Student: The target is a Crinkler effector protein N-terminal domain-containing protein from Boletales: METLTLNCWVRAQDVSGIFEINISKSMTVGALKKAIKNKQPATFHDIDASRLSLYKPREPVAEPHEENLSNIVLSELGEPLPPLRKLSDLFTAAPPETHIHIIVGMYIAATIIACSYH

The starting antibody Fv is: VH: EVQLVESGGGLVQPGGSLRLSCAASGYSFIFYATNWVRQAPGKGLEWVGWIIAFLDKTTYAADFKRRFTFSLDTSKSTAYLQMNSLRAEDTAVYYCAKNKDPEPEKFHGLAVWGQGTLVTVSS VL: DIQMTQSPSSLSASVGDRVTITCSASQDISKNLNWYQQKPGKAPKVLIYFADKLESGVPSRFSGSGSGTDFTLTISSLQPEDFATYYCQQGYNLPFTFGQGTKVEIK

Backbone model:
């Protein structure tokens, strides 16, 4: 079974928080969320895996990671990856080894935040 | 065990500056808002604002917008309140507090509070 | 800003009494109302959230009710440890304003 090595970063952490996940290409985005939570138990202690939102940047984030991650704007990452999407549909070729492939966050409705300004 | 500990309070002259710290532990710090609430001696509670690491979102109540700044060090699970141009009416106990739920649209109260740190602004 | 008005500002009651504290919002906040207890020299602690939901570990003698603009905190049988100041807070819209507080004294 073909596997991917995906470099992940949890939004708002520093670059020391970059970590890798080894997972089969036949697995879904939902399975990737579970793998991420299991790799980072302290970070996601009280957050269920289903509440994670995963983003695939249009271009994987190249070195230097500290600078390039600091420039990430969440609204520019597009929509979160659908949970039932297969990883083989997202990664048709081996992703660049020195790049960050997945940004990890949690989806929050923007409407509620906007209402707080009246 | 979820815990917040404030520090950095003390005596400062009017016009001075002070930075408070809020060290958090036992929960997913980056996903929950950290709130600042103050209480002047013998007075009620006043919400100062909040900061949410994941959203890069900071909101201040209007009275504090120009003089107070929130920041975070996520590697230390610590929130900061920088207070500038301090006035006598800023004399209060300052608390940090954690939302019950990580979603900001579900404001079901401040579930965990620190013990508070006293700021006294006096000549 | 949403104004929160508590009544009464203070009260004295005997152990075993039923105590009722009210909180009125300047606009409809649905059930987005939280209640806190604060003892002298201590941080506040949440008792009730979303108008009527009891926080874990809070004694069942505490209850909340209301929706819209008018809310009530009830202590069904006052105990000596309930000597405290009680605050409501709206969670409907920023800034999340508190009521002025109600001081409960035990006779």
């Amino acid at each position: 079974m073909e596997t991917l090595t995906l470099n992940c970063w949890v939004r708002a952490q520093d670059v020391s928080g970059i970590f890798e996940i080894n997972i089969s290409k036949s697995m879904t985005v939902g399975a990737l969320k579970k793998a991420i939570k299991n790799k980072q138990p302290a970070t996601f202690h009280d957050i269920d895996a289903s509440r994670l939102s995963l983003y695939k940047p249009r271009e994987p984030v190249a070195e230097p990671h500290e600078e390039n991650l600091s420039n990430i704007v969440l609204s520019e990452l597009g929509e979160p990856l659908p949970p039932l999407r297969k990883l083989s549909d997202l990664f048709t070729a081996a992703p660049p080894e020195t790049h960050i492939h997945i940004i990890v966050g949690m989806y929050i409705a923007a409407t509620i935040i906007a209402c707080s300004y009246h | 065990e979820v815990q917040l500990v404030e520090s950095g309070g003390g005596l400062v002259q009017p016009g001075g500056s002070l930075r408070l710290s809020c060290a958090a532990s036992g929960y997913s710090f980056i996903f929950y808002a950290t709130n600042w609430v103050r209480q002047a001696p013998g007075k009620g509670l006043e919400w100062v604002g909040w900061i949410i690491a994941f959203l890069d979102k900071t909101t201040y109540a209007a009275d504090f917008k120009r003089r107070f700044t929130f920041s975070l060090d996520t590697s230390k699970s610590t929130a900061y309140l920088q207070m500038n141009s301090l006035r006598a009416e800023d004399t209060a106990v300052y608390y940090c507090a954690k939302n019950k739920d990580p979603e900001p649209e579900k404001f079901h109260g401040l579930a965990v509070w620190g013990q508070g740190t006293l700021v006294t602004v006096s000549s | 800003d949403i104004q929160m008005t508590q009544s009464p500002s203070s009260l004295s009651a005997s152990v075993g009494d039923r105590v009722t504290i009210t909180c009125s919002a300047s606009q409809d906040i649905s059930k987005n109302l939280n209640w806190y207890q604060q003892k002298p020299g201590k941080a506040p602690k949440v008792l009730i959230y979303f108008a009527d939901k009891l926080e874990s570990g809070v004694p069942s003698r505490f209850s909340g009710s209301g929706s819209g603009t008018d809310f009530t905190l009830t202590i069904s049988s006052l105990q000596p440890e309930d000597f405290a100041t009680y605050y409501c807070q709206q969670g409907y819209n920023l800034p999340f304003t508190f009521g002025q507080g109600t001081k409960v004294e035990i006779k």

Where do they meet?

Tutor: Heavy CDR-H1 sits against target Phe44, Asp46 and Ile47, CDR-H2 near target Arg11, and CDR-H3 near target Arg51. The light chain reaches the target's C-terminal end. Numbering is sequential along each chain, and I mark antibody residues as heavy or light. All structures here are modeled, so every binding outcome is a prediction rather than a measurement.

Student: What does heavy Glu103Pro/light Asn93Ser do in the first round?

Tutor: It is predicted to bind worse than the start, which remains the incumbent. Heavy Glu103 forms a salt bridge with target Arg51, and light Asn93 hydrogen-bonds to the target Ser116 backbone. The variant cannot be placed reliably, so its contacts are unknown.

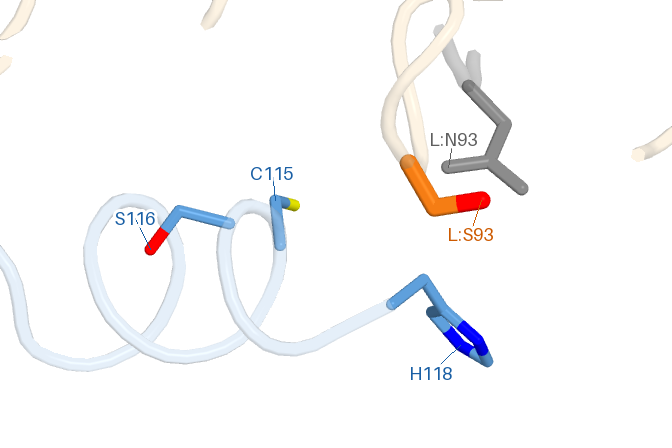
Light Asn93Ser near target Ser116, with the old side chain gray, the new one orange and target residues blue. Here and below, any dashes link polar atoms that lie close in one sampled model; the text counts only contacts that most of the models share.

Student: And heavy Tyr27Phe/light Leu94Tyr?

Tutor: Predicted binding is worse. Heavy Tyr27 only grazes target Asp46, while light Leu94 rests on target Ser116. With no trustworthy pose, neither substitution can be singled out.

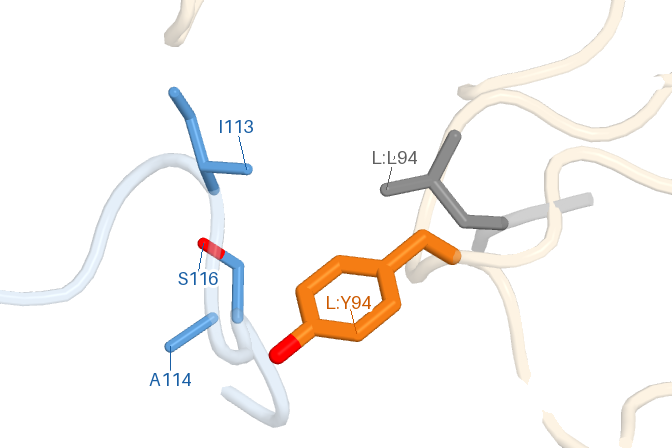
Light Leu94Tyr near target Ile113, Ala114 and Ser116.

Student: What about heavy Gly26Ala/Leu55Phe with light Asn93Arg/Leu94Ser?

Tutor: That too is predicted to bind worse. Heavy Leu55 lies against target Ile108, where a ring might crowd, but the variant's position is uncertain and the other substitutions could be responsible.

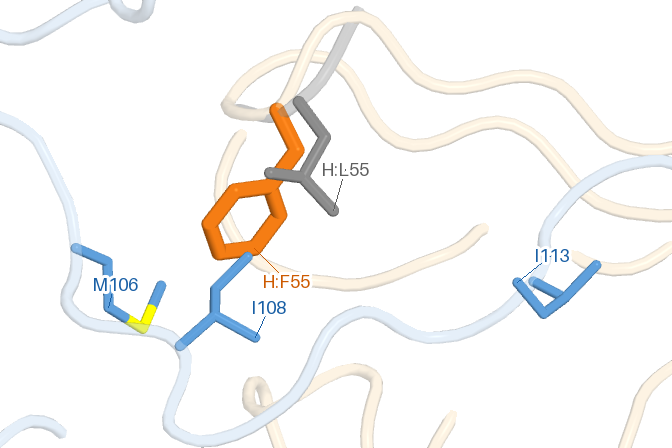
Heavy Leu55Phe near target Met106, Ile108 and Ile113.

Student: How does heavy Asp56Tyr fare?

Tutor: It is predicted to bind better and becomes the incumbent. This CDR-H2 position gives up a salt bridge with target Arg11. Tyrosine instead lies against target Arg11 and Ala12 and hydrogen-bonds to the latter's backbone. Covering this loop apparently matters more than pairing its charge.

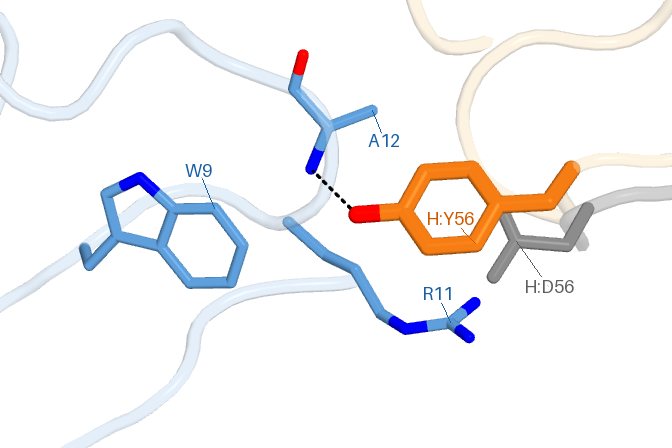
Heavy Asp56Tyr near target Trp9, Arg11 and Ala12.

Student: Then heavy Tyr56Asp/Glu103Lys?

Tutor: Binding is predicted to be worse, and no dependable pose emerges. The tyrosine is gone, and lysine puts positive charge where glutamate pairs with target Arg51. Either could hurt.

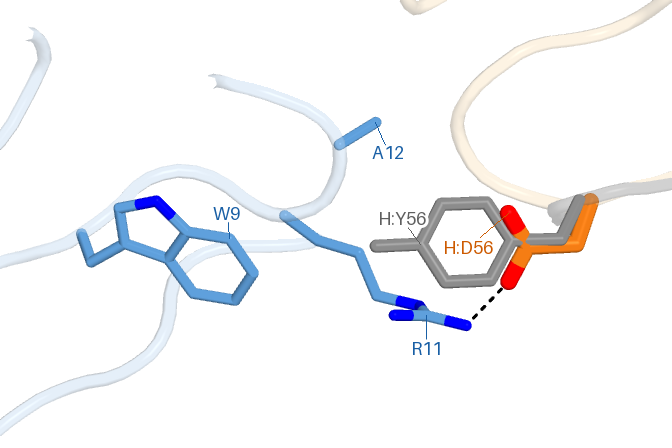
Heavy Tyr56Asp near target Trp9, Arg11 and Ala12.

Student: What comes of heavy Ser28Thr/Tyr32Asn/Phe54Leu/Lys57Leu?

Tutor: Far worse predicted binding. In the incumbent, heavy Ser28 and Tyr32 both hydrogen-bond to target Asp46, and heavy Phe54 covers target Met106 and Ile108. Disturbing these together is plausibly costly, though the new contacts are unresolved.

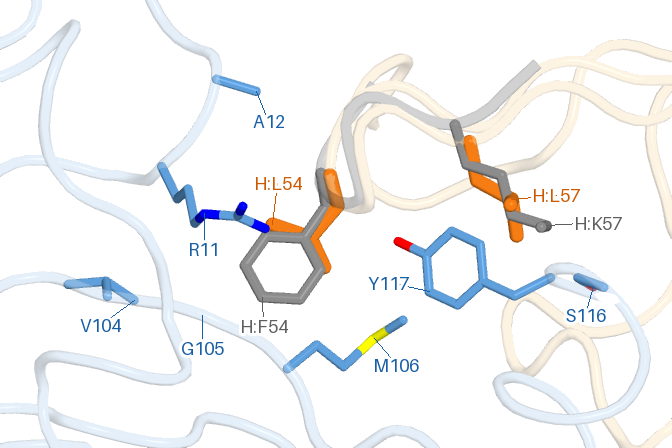
Heavy Phe54Leu/Lys57Leu with target Arg11, Met106 and Tyr117.

Student: And heavy Phe54Met/light Phe96Tyr?

Tutor: It is predicted to bind about equally well, so the incumbent stays. Heavy Met54 keeps the backbone hydrogen bond to target Arg11, while its flexible side chain settles against target Arg11 and Gly105. Light position 96 has no lasting contact either way.

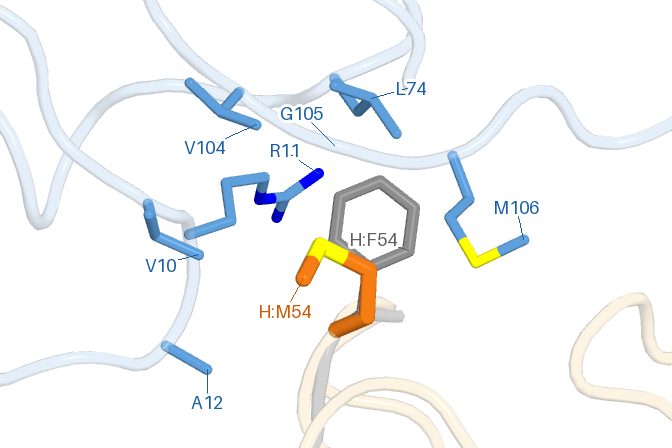
Heavy Phe54Met near target Arg11, Gly105 and Met106.

Student: What about heavy Phe54Met/Lys100Thr/Glu103Asn/Glu105Asn?

Tutor: This is predicted to bind far better, and all four substitutions carry forward. Heavy Glu105 only brushes target Ile112, whereas asparagine nestles against it and hydrogen-bonds to the backbone of target Thr111 and Ile113. The pose shifts, and heavy Asp101 takes over the salt bridge to target Arg51 from heavy position 103. Heavy Met54 sits as in the previous round, and heavy Thr100 makes no stable contact. The CDR-H3 changes probably matter, but none is isolated.

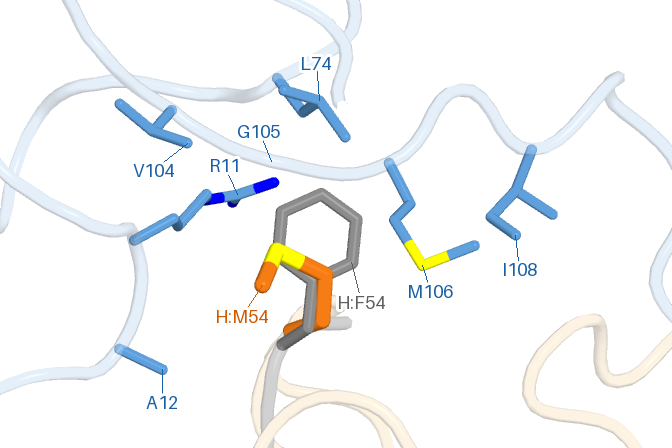
Heavy Phe54Met near target Arg11, Gly105 and Ile108.

Student: How about light Lys31Asn/Phe96Tyr?

Tutor: The prediction is worse binding. Light Phe96 now touches target Ile113, and tyrosine loses that contact, perhaps because its hydroxyl suits a nonpolar neighbor poorly. Light position 31 makes no lasting contact but may still contribute.

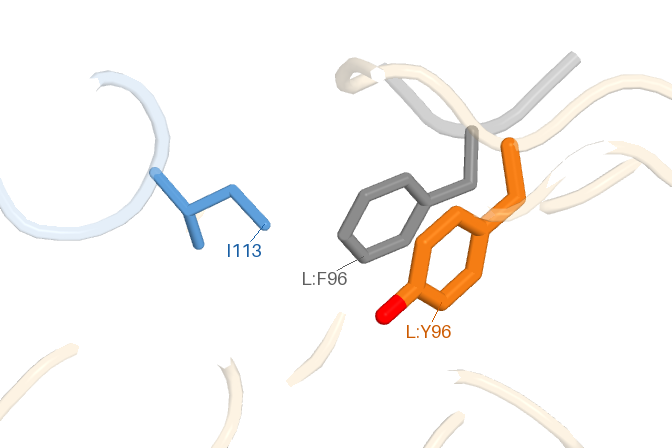
Light Phe96Tyr beside target Ile113.

Student: And light Lys53Asn/Phe96Tyr?

Tutor: Again it is predicted to bind worse. Light Tyr96 loses target Ile113, the pose moves, and heavy Asn105 loses its hydrogen bonds to the target backbone. Light position 53 stays out of steady contact, so suspicion falls on the shared tyrosine.

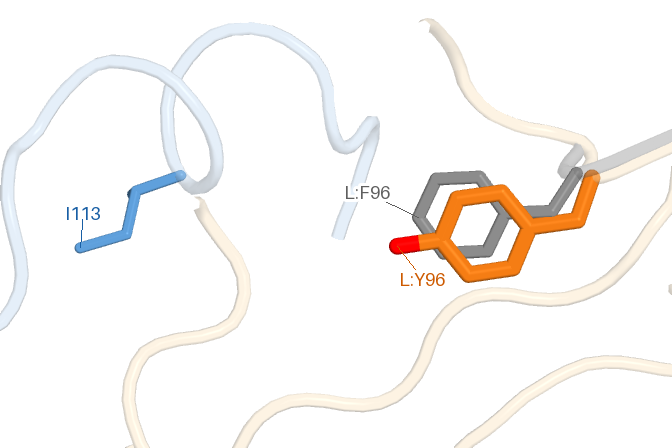
Light Phe96Tyr beside target Ile113.

Student: What does heavy Asn105Asp do?

Tutor: It is predicted to bind far worse. Aspartate touches target Ala109 and Ile112 in a shifted pose, but the hydrogen bonds to target Thr111 and Ile113 vanish. Asparagine's amide can donate to backbone carbonyls and a carboxylate cannot, which may also explain why the original glutamate lacks those bonds.

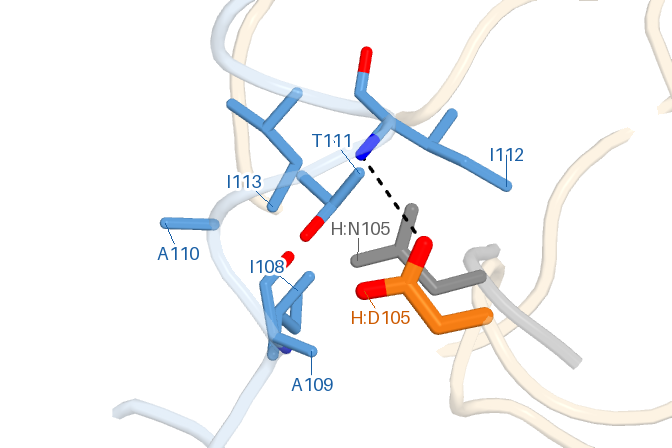
Heavy Asn105Asp near target Thr111, Ile112 and Ile113.

Student: Then heavy Thr58Ser/light Asn93Thr?

Tutor: Predicted binding is better, making this the incumbent. Neither new residue holds a target contact. Elsewhere, heavy Ile52 and Met54 gain contact with target Tyr107, while light Phe50 and Tyr92 lose target His118 and Cys115. Any benefit seems indirect.

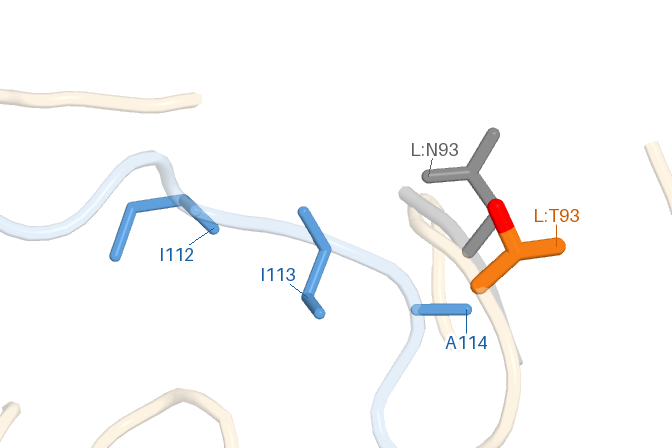
Light Asn93Thr near target Ile112, Ile113 and Ala114.

Student: What about light Lys31Asn alone?

Tutor: It is predicted to bind worse. Neither side chain engages the target, yet heavy Tyr32 loses target Ile47 and heavy Ile52 loses target Tyr107. The contacts do not show why.

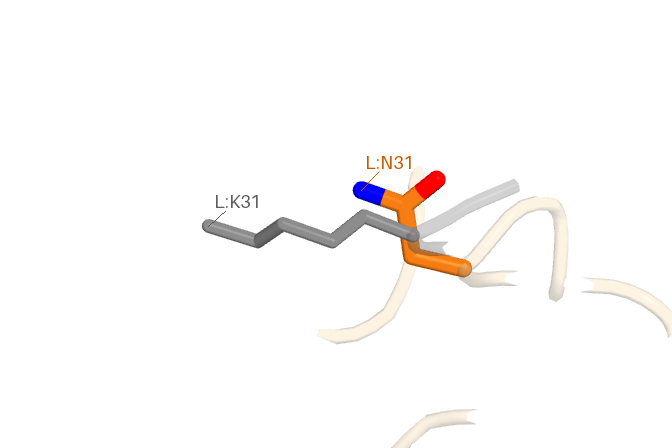
Light Lys31Asn, with no target residue close enough to draw.

Student: And heavy Phe31Trp?

Tutor: Far worse binding is predicted. Heavy Phe31 sits among target Val10, Phe44, Ile47, Leu52 and Met106, with its backbone hydrogen-bonded to target Tyr107. Tryptophan stays in this hydrophobic pocket but loses that bond and target Val10, and heavy Ile52 and Met54 also lose target Tyr107. The larger ring probably fits too poorly to keep its neighbors in place.

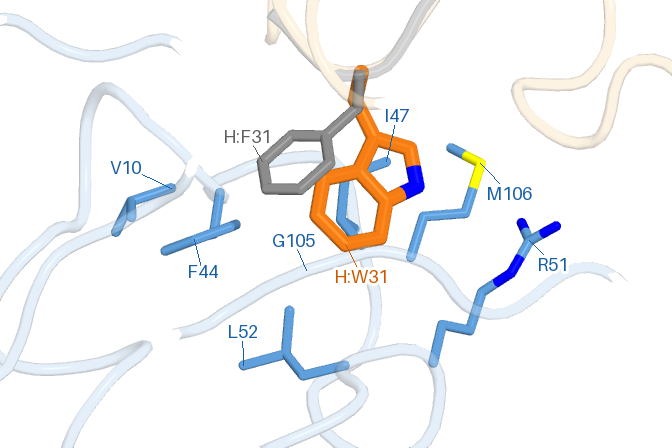
Heavy Phe31Trp among target Val10, Phe44, Ile47, Leu52 and Met106.

Student: How does heavy Gly26Thr/Asp101Glu/Asn105Gln with light Tyr92Trp fare?

Tutor: It is predicted to bind far worse, with no reliable placement. Longer side chains at heavy 101 and 105 might misalign the bonds to target Arg51 and the target backbone. However, heavy Gly26, whose backbone bonds to target His45, and light Tyr92 change too.

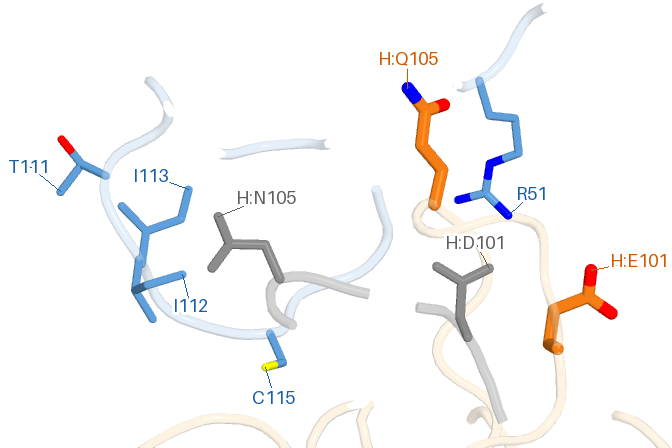
Heavy Asp101Glu/Asn105Gln laid onto the incumbent's pose, near target Arg51, Thr111 and Ile113.

Student: And light Leu94Glu?

Tutor: Binding is predicted to be far worse. Neither residue makes a stable target contact, although heavy Ile52, Met54 and Asn105 each lose an interaction. The added charge may unsettle neighboring loops, but direct contacts do not explain it.

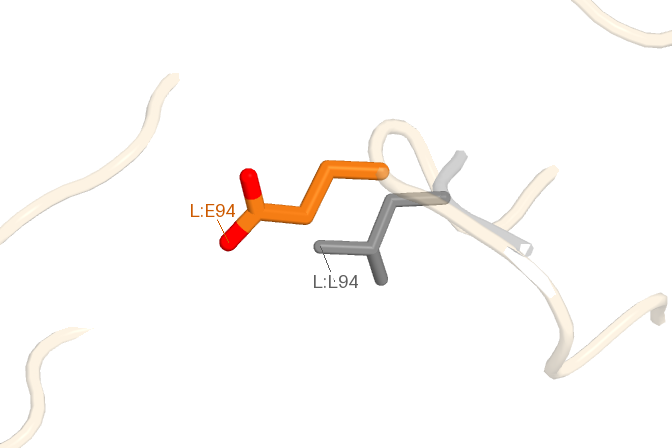
Light Leu94Glu, with no target residue close enough to draw.

Student: Which design is best overall?

Tutor: The one carrying heavy Phe54Met/Asp56Tyr/Thr58Ser/Lys100Thr/Glu103Asn/Glu105Asn and light Asn93Thr. It is predicted to bind far better than the start, with moderate confidence in the modeled interface. Its sequence is: VH: EVQLVESGGGLVQPGGSLRLSCAASGYSFIFYATNWVRQAPGKGLEWVGWIIAMLYKSTYAADFKRRFTFSLDTSKSTAYLQMNSLRAEDTAVYYCAKNTDPNPNKFHGLAVWGQGTLVTVSS VL: DIQMTQSPSSLSASVGDRVTITCSASQDISKNLNWYQQKPGKAPKVLIYFADKLESGVPSRFSGSGSGTDFTLTISSLQPEDFATYYCQQGYTLPFTFGQGTKVEIK

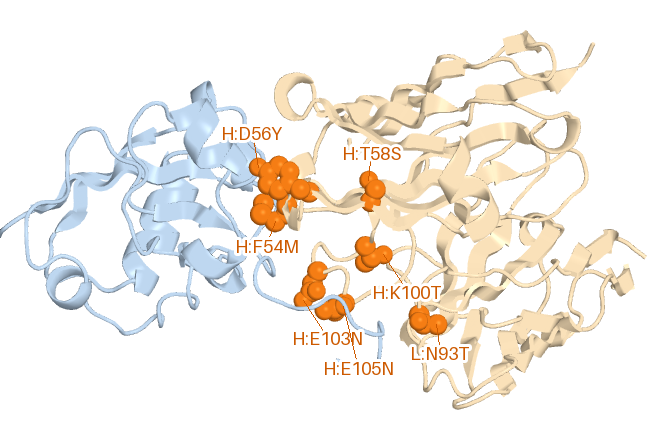
The whole final complex, target pale blue and binder pale orange, with side chains that differ from the start as orange spheres.

Student: So what does this target want from a binder?

Tutor: The predictions favor an interface carried by the heavy chain. In CDR-H1, that means phenylalanine at heavy 31 for the hydrophobic pocket, with the hydroxyls of heavy Ser28 and Tyr32 meeting target Asp46. In CDR-H2, they favor tyrosine at heavy 56 over target Arg11 and Ala12, beside nonpolar residues at heavy 52, 54 and 55 around target Tyr107. In CDR-H3, they favor a neutral asparagine at heavy 105 for the target backbone, with heavy Asp101 pairing with target Arg51.

They argue against tryptophan at heavy 31, aspartate at heavy 56 or 105, and probably tyrosine at light 96. They also favor keeping light Lys31 and Leu94, which seem to matter even without steady target contact.